# Side-chain changes in a nanobody against a Paenibacillus AsnC/Lrp protein

The target was a Paenibacillus protein containing the ligand-binding domain of an AsnC/Lrp transcription regulator, and the sequence used may represent just one domain. The site lay mostly on its β-strands, with neighbouring loops at the margins.

Target sequence: MDHTFLIVKVAEQEQLHTVIRTLKQHMLAPLVAWKTPGKRHRSHLILRGDLARLTEAKLLLGGLMSAQSIEMDFQVLMLAS

Starting nanobody (VHH, 119 residues): EVQLVESGGGLVQPGRSLTLSCAASGFTFDDLVDGWYRQAPGKQRELVAAIFVAITDYPDSVKGRFTISRDNAKNSIYLQMNSLRPEDTALYYCARAPDGGDFEDNAVWGQGTQVTVSS

The two are predicted to dock like this:
Amino acid sequence: MDHTFLIVKVAEQEQLHTVIRTLKQHMLAPLVAWKTPGKRHRSHLILRGDLARLTEAKLLLGGLMSAQSIEMDFQVLMLAS
Amino acid sequence: EVQLVESGGGLVQPGRSLTLSCAASGFTFDDLVDGWYRQAPGKQRELVAAIFVAITDYPDSVKGRFTISRDNAKNSIYLQMNSLRPEDTALYYCARAPDGGDFEDNAVWGQGTQVTVSS
Repeated sequence: MDHTFLIVKVAEQEQLHTVIRTLKQHMLAPLVAWKTPGKRHRSHLILRGDLARLTEAKLLLGGLMSAQSIEMDFQVLMLAS
Repeated sequence: EVQLVESGGGLVQPGRSLTLSCAASGFTFDDLVDGWYRQAPGKQRELVAAIFVAITDYPDSVKGRFTISRDNAKNSIYLQMNSLRPEDTALYYCARAPDGGDFEDNAVWGQGTQVTVSS
């Protein structure tokens, strides 16, 4: 699998910087992040990596969700090469 | 080195459609994020569409009416705007950020194309 991505949706856009900072502290810096305005403020961030590395990121963010009450959703996207 | 040029704006009646185009120069990769933003007078610039590969996202105000698409062969990004309303009146910008964290802080922006929806 040559191109694997983890798509993270953060429900509160004000928390995006906390999520990015935590990922960077564990050497899992996101590729890109953006904010979508609306009633349910949403932010997306994209991580690229192999499945093992993205699984590590997902576990780390799961802990962050619980510890700091940050609502997040995850989607894995795999591109065929 | 990326340059973006928007086109397709104009004056239209409420309920009509417009397609905005954005010609990009420079490199193309499948993992680029592109977006359309708009800014009405006296308001902050806001995202109206984002695309990453096949993943798209829209604010509730335009979801179901606006569609972003990308043609990598033409290095072009499009915004199909249907069922236009007076509140969609704004200067529309395309933006591209290949890398660097926060999209708005790192994006290259076009000069914008004006869309005016009025009776």

All structures and binding effects described here were computed, and none was measured. Numbering runs sequentially along each chain and follows no antibody scheme.

In the starting model, CDR2 lay across the strands, CDR1 reached target F5 and R48, and CDR3 paired its backbone with target L31 and A33. Each round made two changes to the incumbent, the best design so far.

## Round 1: A to L at position 50, D to A at position 57

In CDR2, A50 rested against target W34, while D57 hydrogen-bonded to target T36 and H44 and formed a salt bridge with R42. Predicted affinity fell sharply, and both changes were dropped. No reliable pose emerged, so crowding at W34 and loss of the polar network remained only possible causes.

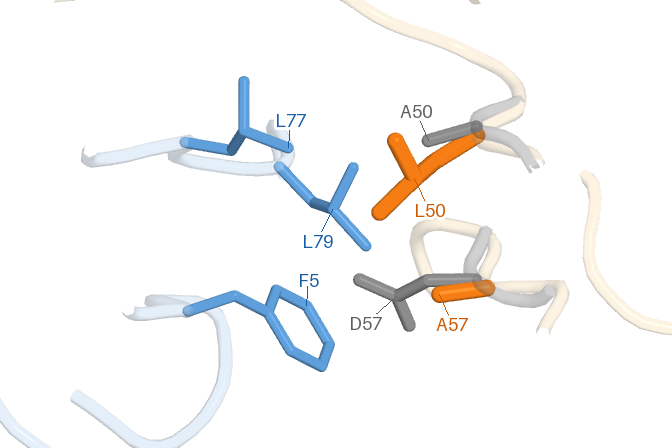
D to A at 57 and A to L at 50, with the old binder overlaid on the new pose, old side chains gray, new ones orange, and target F5, L77 and L79 blue. Dashes in these pictures mark polar contacts in a single prediction; the text goes by what most predictions agree on, which may be fewer bonds.

## Round 2: Y to E at position 58, G to A at position 101

Both residues made backbone hydrogen bonds, Y58 in CDR2 with target R42 and G101 in CDR3 with target A33. Predicted binding was essentially unchanged, and the incumbent stayed. Both bonds survived, presumably because neither required the original side chain, although binder D57 lost its bond to target H44.

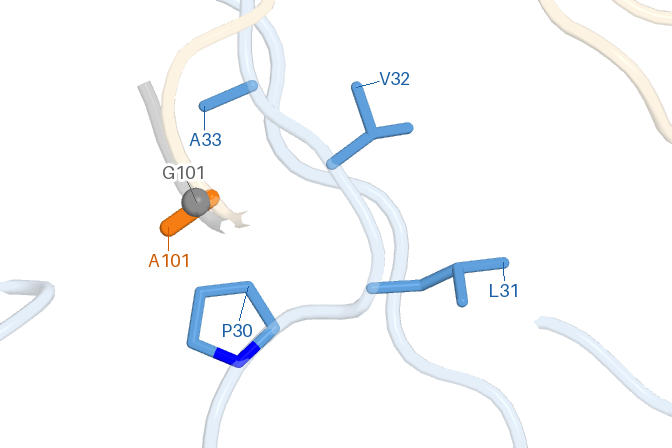
G to A at 101, beside target P30, L31, V32 and A33.

## Round 3: F to N at position 52, I to R at position 55

F52 in CDR2 covered a hydrophobic patch of target F5, I7, I46 and L77, and nearby I55 grazed target Q75 and L77. The variant ranked far worse and was discarded. It could not be placed confidently; an amide and a charged group were probably poor partners for this greasy surface.

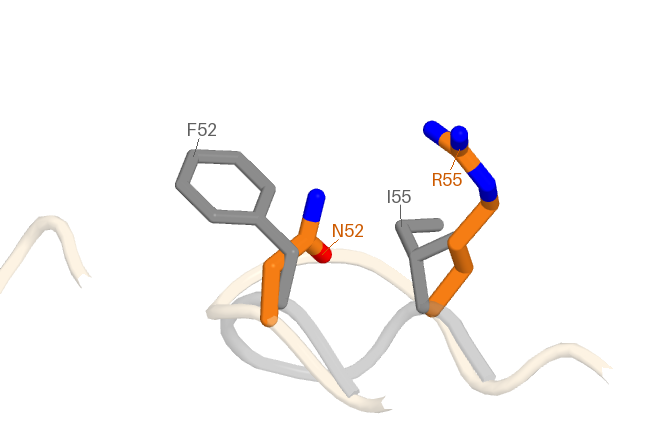
F to N at 52 and I to R at 55, with the old binder overlaid on the new pose.

## Round 4: D to I at position 57, D to S at position 99

Binder D57 engaged target T36, R42 and H44, whereas D99 in CDR3 only brushed target L31. The pair was predicted to be deleterious and was not kept. The pose was uncertain, but isoleucine offers neither charge nor side-chain hydrogen bonds, making position 57 the likelier cause.

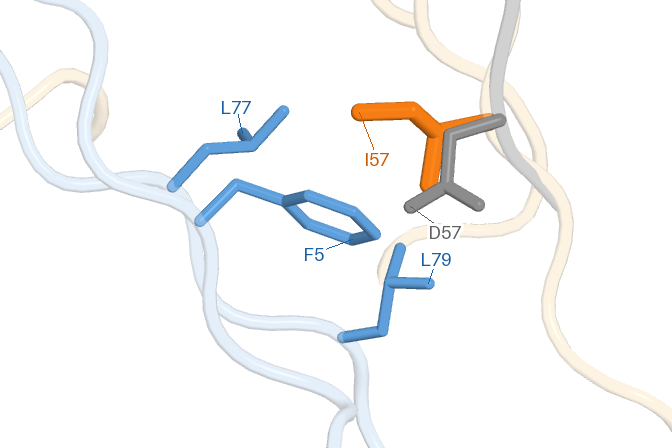
D to I at 57, with the old binder overlaid on the new pose near target F5, L77 and L79.

## Round 5: D to Q at position 57, A to M at position 97

Here the aspartate facing target T36, R42 and H44 changed along with A97 in CDR3, which lightly touched target V32. Predicted binding was greatly reduced, and the incumbent stood. No dependable pose was found. Glutamine can hydrogen-bond but may have been too long, and methionine added bulk of its own.

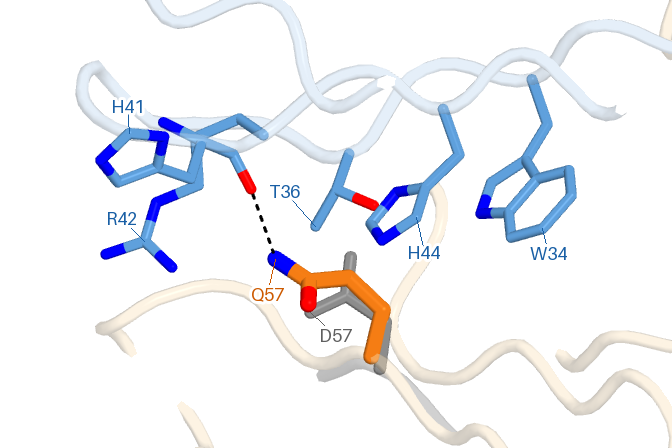
D to Q at 57, with target W34, T36, H41, R42 and H44.

## Round 6: F to N at position 52, D to W at position 102

Binder F52 occupied the hydrophobic patch, while D102 in CDR3 skimmed target H17, A33 and K35. This variant ranked worse and was set aside. Its placement was unresolved, but a tryptophan in CDR3 apparently could not make up for the ring lost from CDR2.

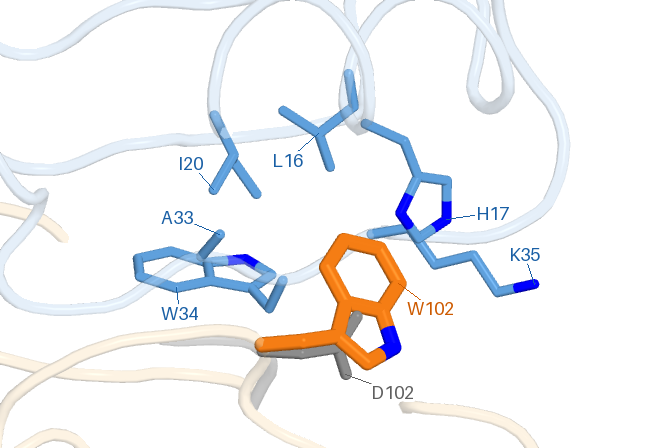
D to W at 102, with target L16, H17, I20, A33, W34 and K35.

## Round 7: D to R at position 99, F to S at position 103

Within CDR3, D99 scarcely reached target L31, but F103 lay against target V32 and W34 and paired its backbone with A33. Predicted affinity fell, so neither change was retained. Without a trustworthy pose, the simplest inference was that serine left those nonpolar side chains uncovered, though arginine may have contributed.

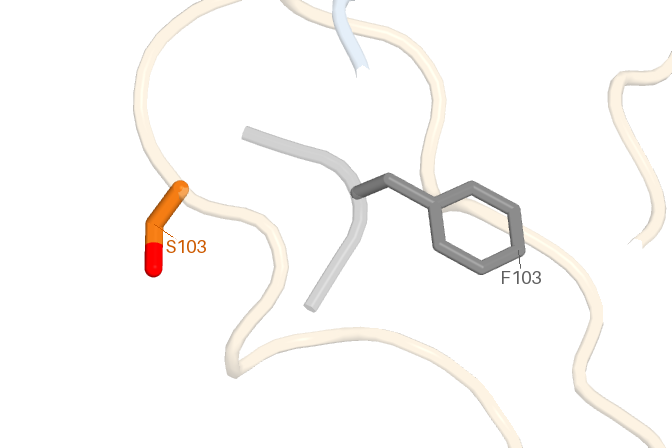
F to S at 103, with the old binder overlaid on the new pose.

## Round 8: D to V at position 57, P to A at position 59

Next to the polar network of binder D57, P59 in CDR2 leaned on target T36 and P37. The changes were predicted to destabilize the complex and were dropped. No clear binding mode resulted. Valine cannot reproduce aspartate's hydrogen bonds, and losing proline may also have loosened this segment.

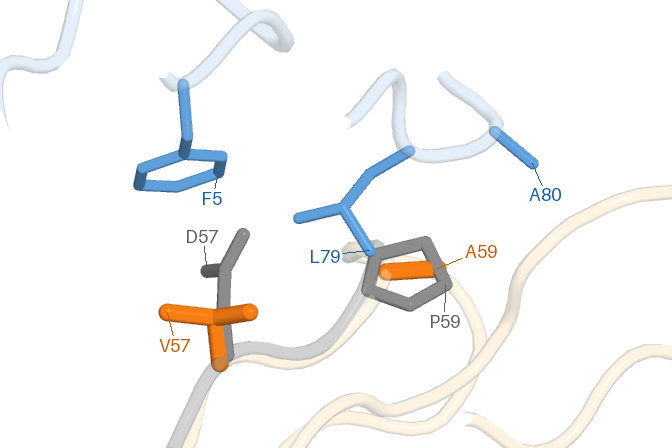
D to V at 57 and P to A at 59, with the old binder overlaid on the new pose near target F5, L79 and A80.

## Round 9: F to I at position 52, D to S at position 102

Binder F52 spanned target F5, I7, I46 and L77, while D102 made only glancing contacts. Predicted affinity dropped steeply, leaving the incumbent in place. The geometry was unreliable, but the result suggested that hydrophobicity alone could not replace a broad, flat ring. An effect of the serine could not be excluded.

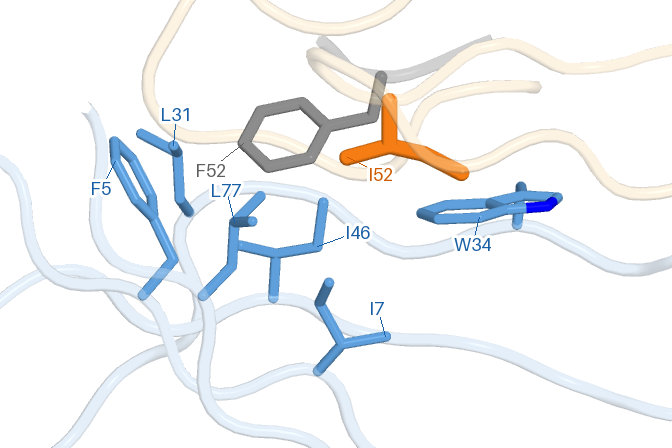
F to I at 52, with target F5, I7, L31, W34, I46 and L77.

## Round 10: F to V at position 52, G to I at position 101

Binder F52 sat on the same patch, and G101 shared a backbone bond with target A33. The combination was predicted to be strongly deleterious and was discarded. It gave no convincing pose. Valine was probably too small for the patch, which left the effect of isoleucine at 101 unknown.

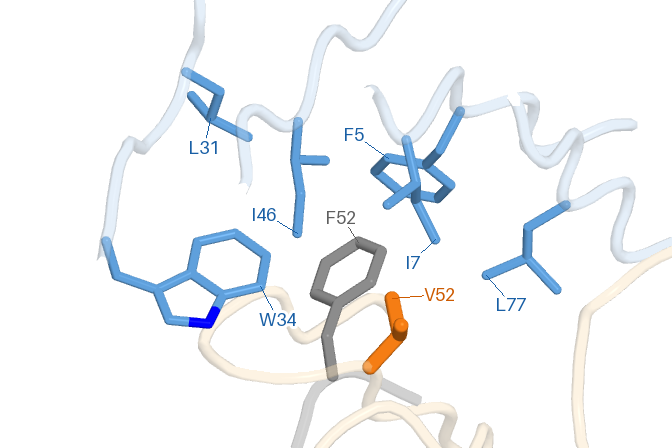
F to V at 52, with target F5, I7, L31, W34, I46 and L77.

## Round 11: D to S at position 57, Y to E at position 58

Binder D57 contacted target T36, H44 and R42, and Y58 made a backbone bond to that same arginine. The pair was predicted to be roughly neutral, so the incumbent remained.

S57 hydrogen-bonded to target W34 and T36, E58 only grazed target T36 and R42, and binder D99 settled against target L31. The salt bridge thus seemed dispensable in this setting. Unlike alanine, valine, isoleucine or glutamine, serine shares with aspartate both a short reach and the ability to hydrogen-bond.

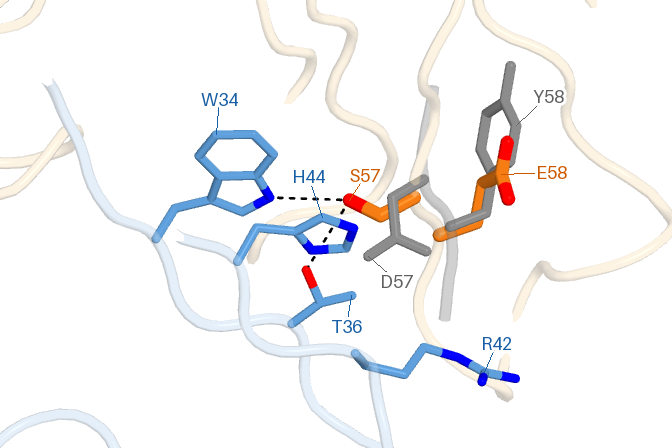
D to S at 57 and Y to E at 58, with target W34, T36, R42 and H44.

## Round 12: P to G at position 98, G to L at position 101

In CDR3, P98 made marginal contact with target L31, and G101 held target A33 through its backbone alone. Predicted affinity rose substantially, and this variant became the incumbent.

L101 kept the backbone bond and nestled against target I20, P30, V32 and A33, while G98 made no persistent contact. Binder V33 lost its packing with target V32, and G100 its backbone bond with target L31. Burying leucine between the target's helix and strand probably outweighed those losses. Glycine may have helped the loop adjust, however, and neither change was tested alone.

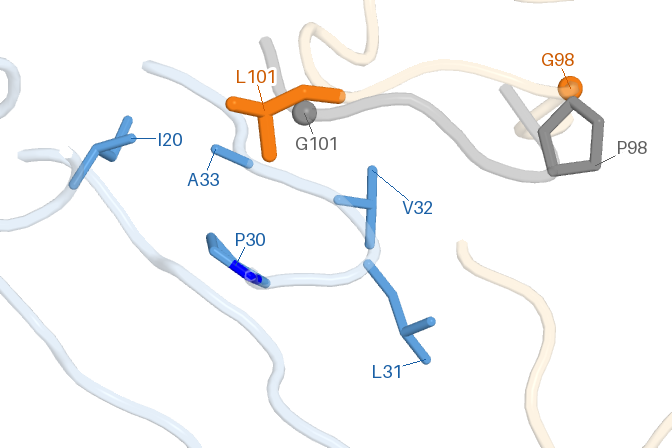
G to L at 101 and P to G at 98, with target I20, P30, L31, V32 and A33.

## Round 13: D to I at position 57, D to E at position 105

In the new incumbent, D57 still engaged target T36, R42 and H44, while D105 in CDR3 had no stable partner on the target. The variant ranked far worse and was not kept. No credible pose emerged, and the remodelled CDR3 apparently did not compensate for a nonpolar residue at 57.

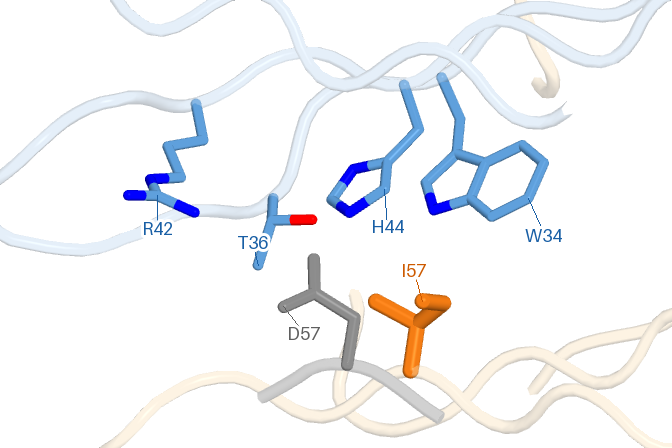
D to I at 57, with target W34, T36, R42 and H44.

## Round 14: I to L at position 55, G to N at position 100

I55 in CDR2 brushed target Q75, and G100 in CDR3 brushed target L31 and V32. Predicted binding was reduced, and the incumbent held.

L55 packed against target I7 and W34, N100 remained peripheral, and binder D30 reached target L79. Binder K63 came near target R42, a possible repulsion, but the contacts did not clearly explain the loss.

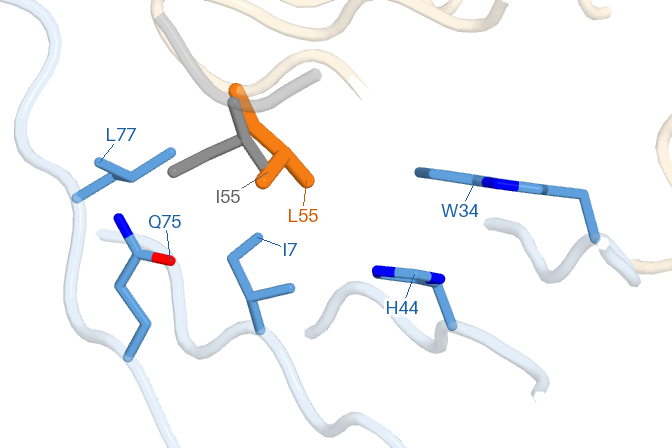
I to L at 55, with target I7, W34, H44, Q75 and L77.

## Round 15: V to Y at position 53, P to N at position 59

In CDR2, V53 touched target L77 and L79, and P59 touched target T36 and P37. Together the changes were predicted to stabilize the complex, and both were carried forward.

Y53 lay against the same two leucines, while N59 retained only P37. Framework D60 gained a backbone bond with target P37, packing against G38 and a salt bridge with R42. Tyrosine may have covered the leucines more fully, or removing proline may have let D60 reach the target loop; the two effects could not be separated.

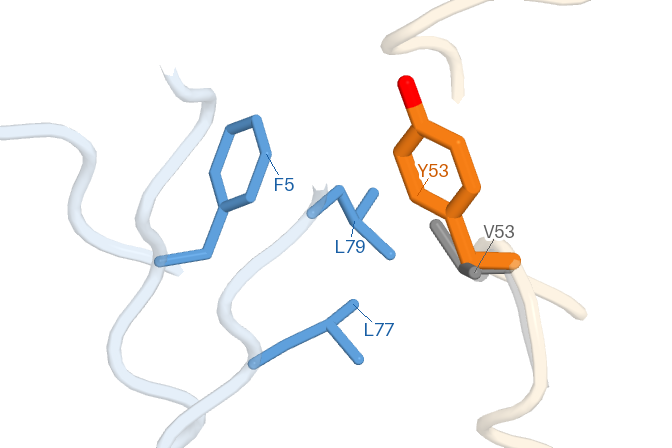
V to Y at 53, with target F5, L77 and L79.

## Round 16: D to E at position 31, F to V at position 103

D31 in CDR1 touched target F5 and formed a salt bridge with R48, while F103 covered target V32 and W34 and bonded to the A33 backbone. Predicted affinity fell markedly, and both changes were dropped.

E31 preserved its predecessor's contacts and added packing against R48, but V103 kept only W34. Binder positions 101 and 103 both lost their backbone bonds to target A33, although G100 regained its bond to target L31. This pointed to the phenylalanine as a likely brace for CDR3.

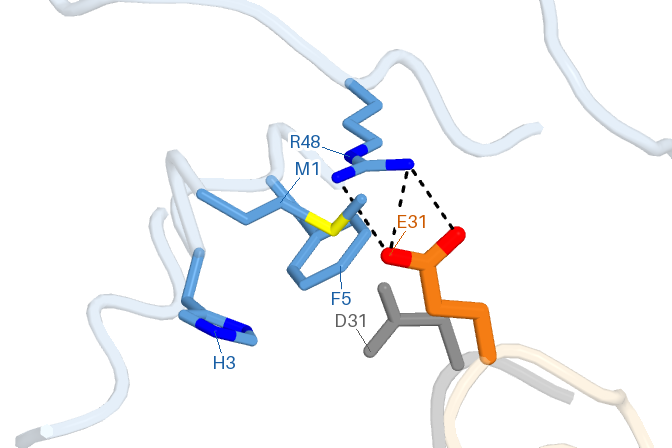
D to E at 31, with target M1, H3, F5 and R48.

## The final design and what the target favors

The best design came from round 15 and carried V to Y at position 53, P to N at position 59, P to G at position 98 and G to L at position 101. It ranked far better than the start, and its interface was predicted with moderate confidence.

Final sequence: EVQLVESGGGLVQPGRSLTLSCAASGFTFDDLVDGWYRQAPGKQRELVAAIFYAITDYNDSVKGRFTISRDNAKNSIYLQMNSLRPEDTALYYCARAGDGLDFEDNAVWGQGTQVTVSS

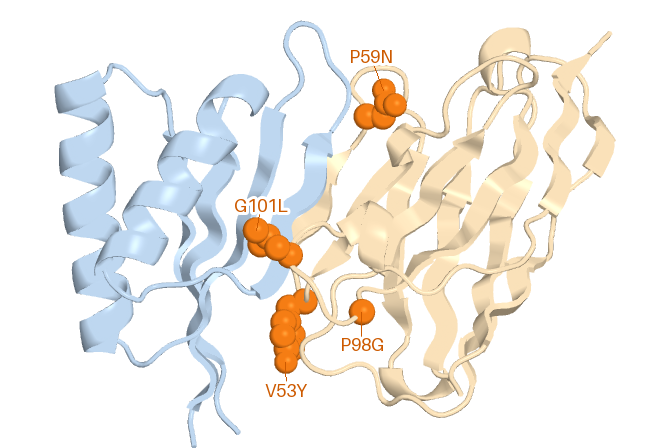
The final complex, with the target pale blue, the binder pale orange and side chains differing from the start as orange spheres.

Because changes came in pairs, preferences at single positions were inferred. The predictions favored three hydrophobic anchors on the binder: phenylalanine at 52 over target F5, I46 and L77, leucine at 101 reaching target I20, and phenylalanine at 103 against target V32 and W34. They also favored a short hydrogen-bonding residue at 57, aspartate or serine, facing target T36. Tyrosine at 53, asparagine at 59 and glycine at 98 accompanied the gains, and binder D31 and D60 paired with the target's arginines.

The predictions argued against shrinking either phenylalanine, placing a nonpolar or longer side chain at 57, and disturbing the backbone pairing between CDR3 and target A33.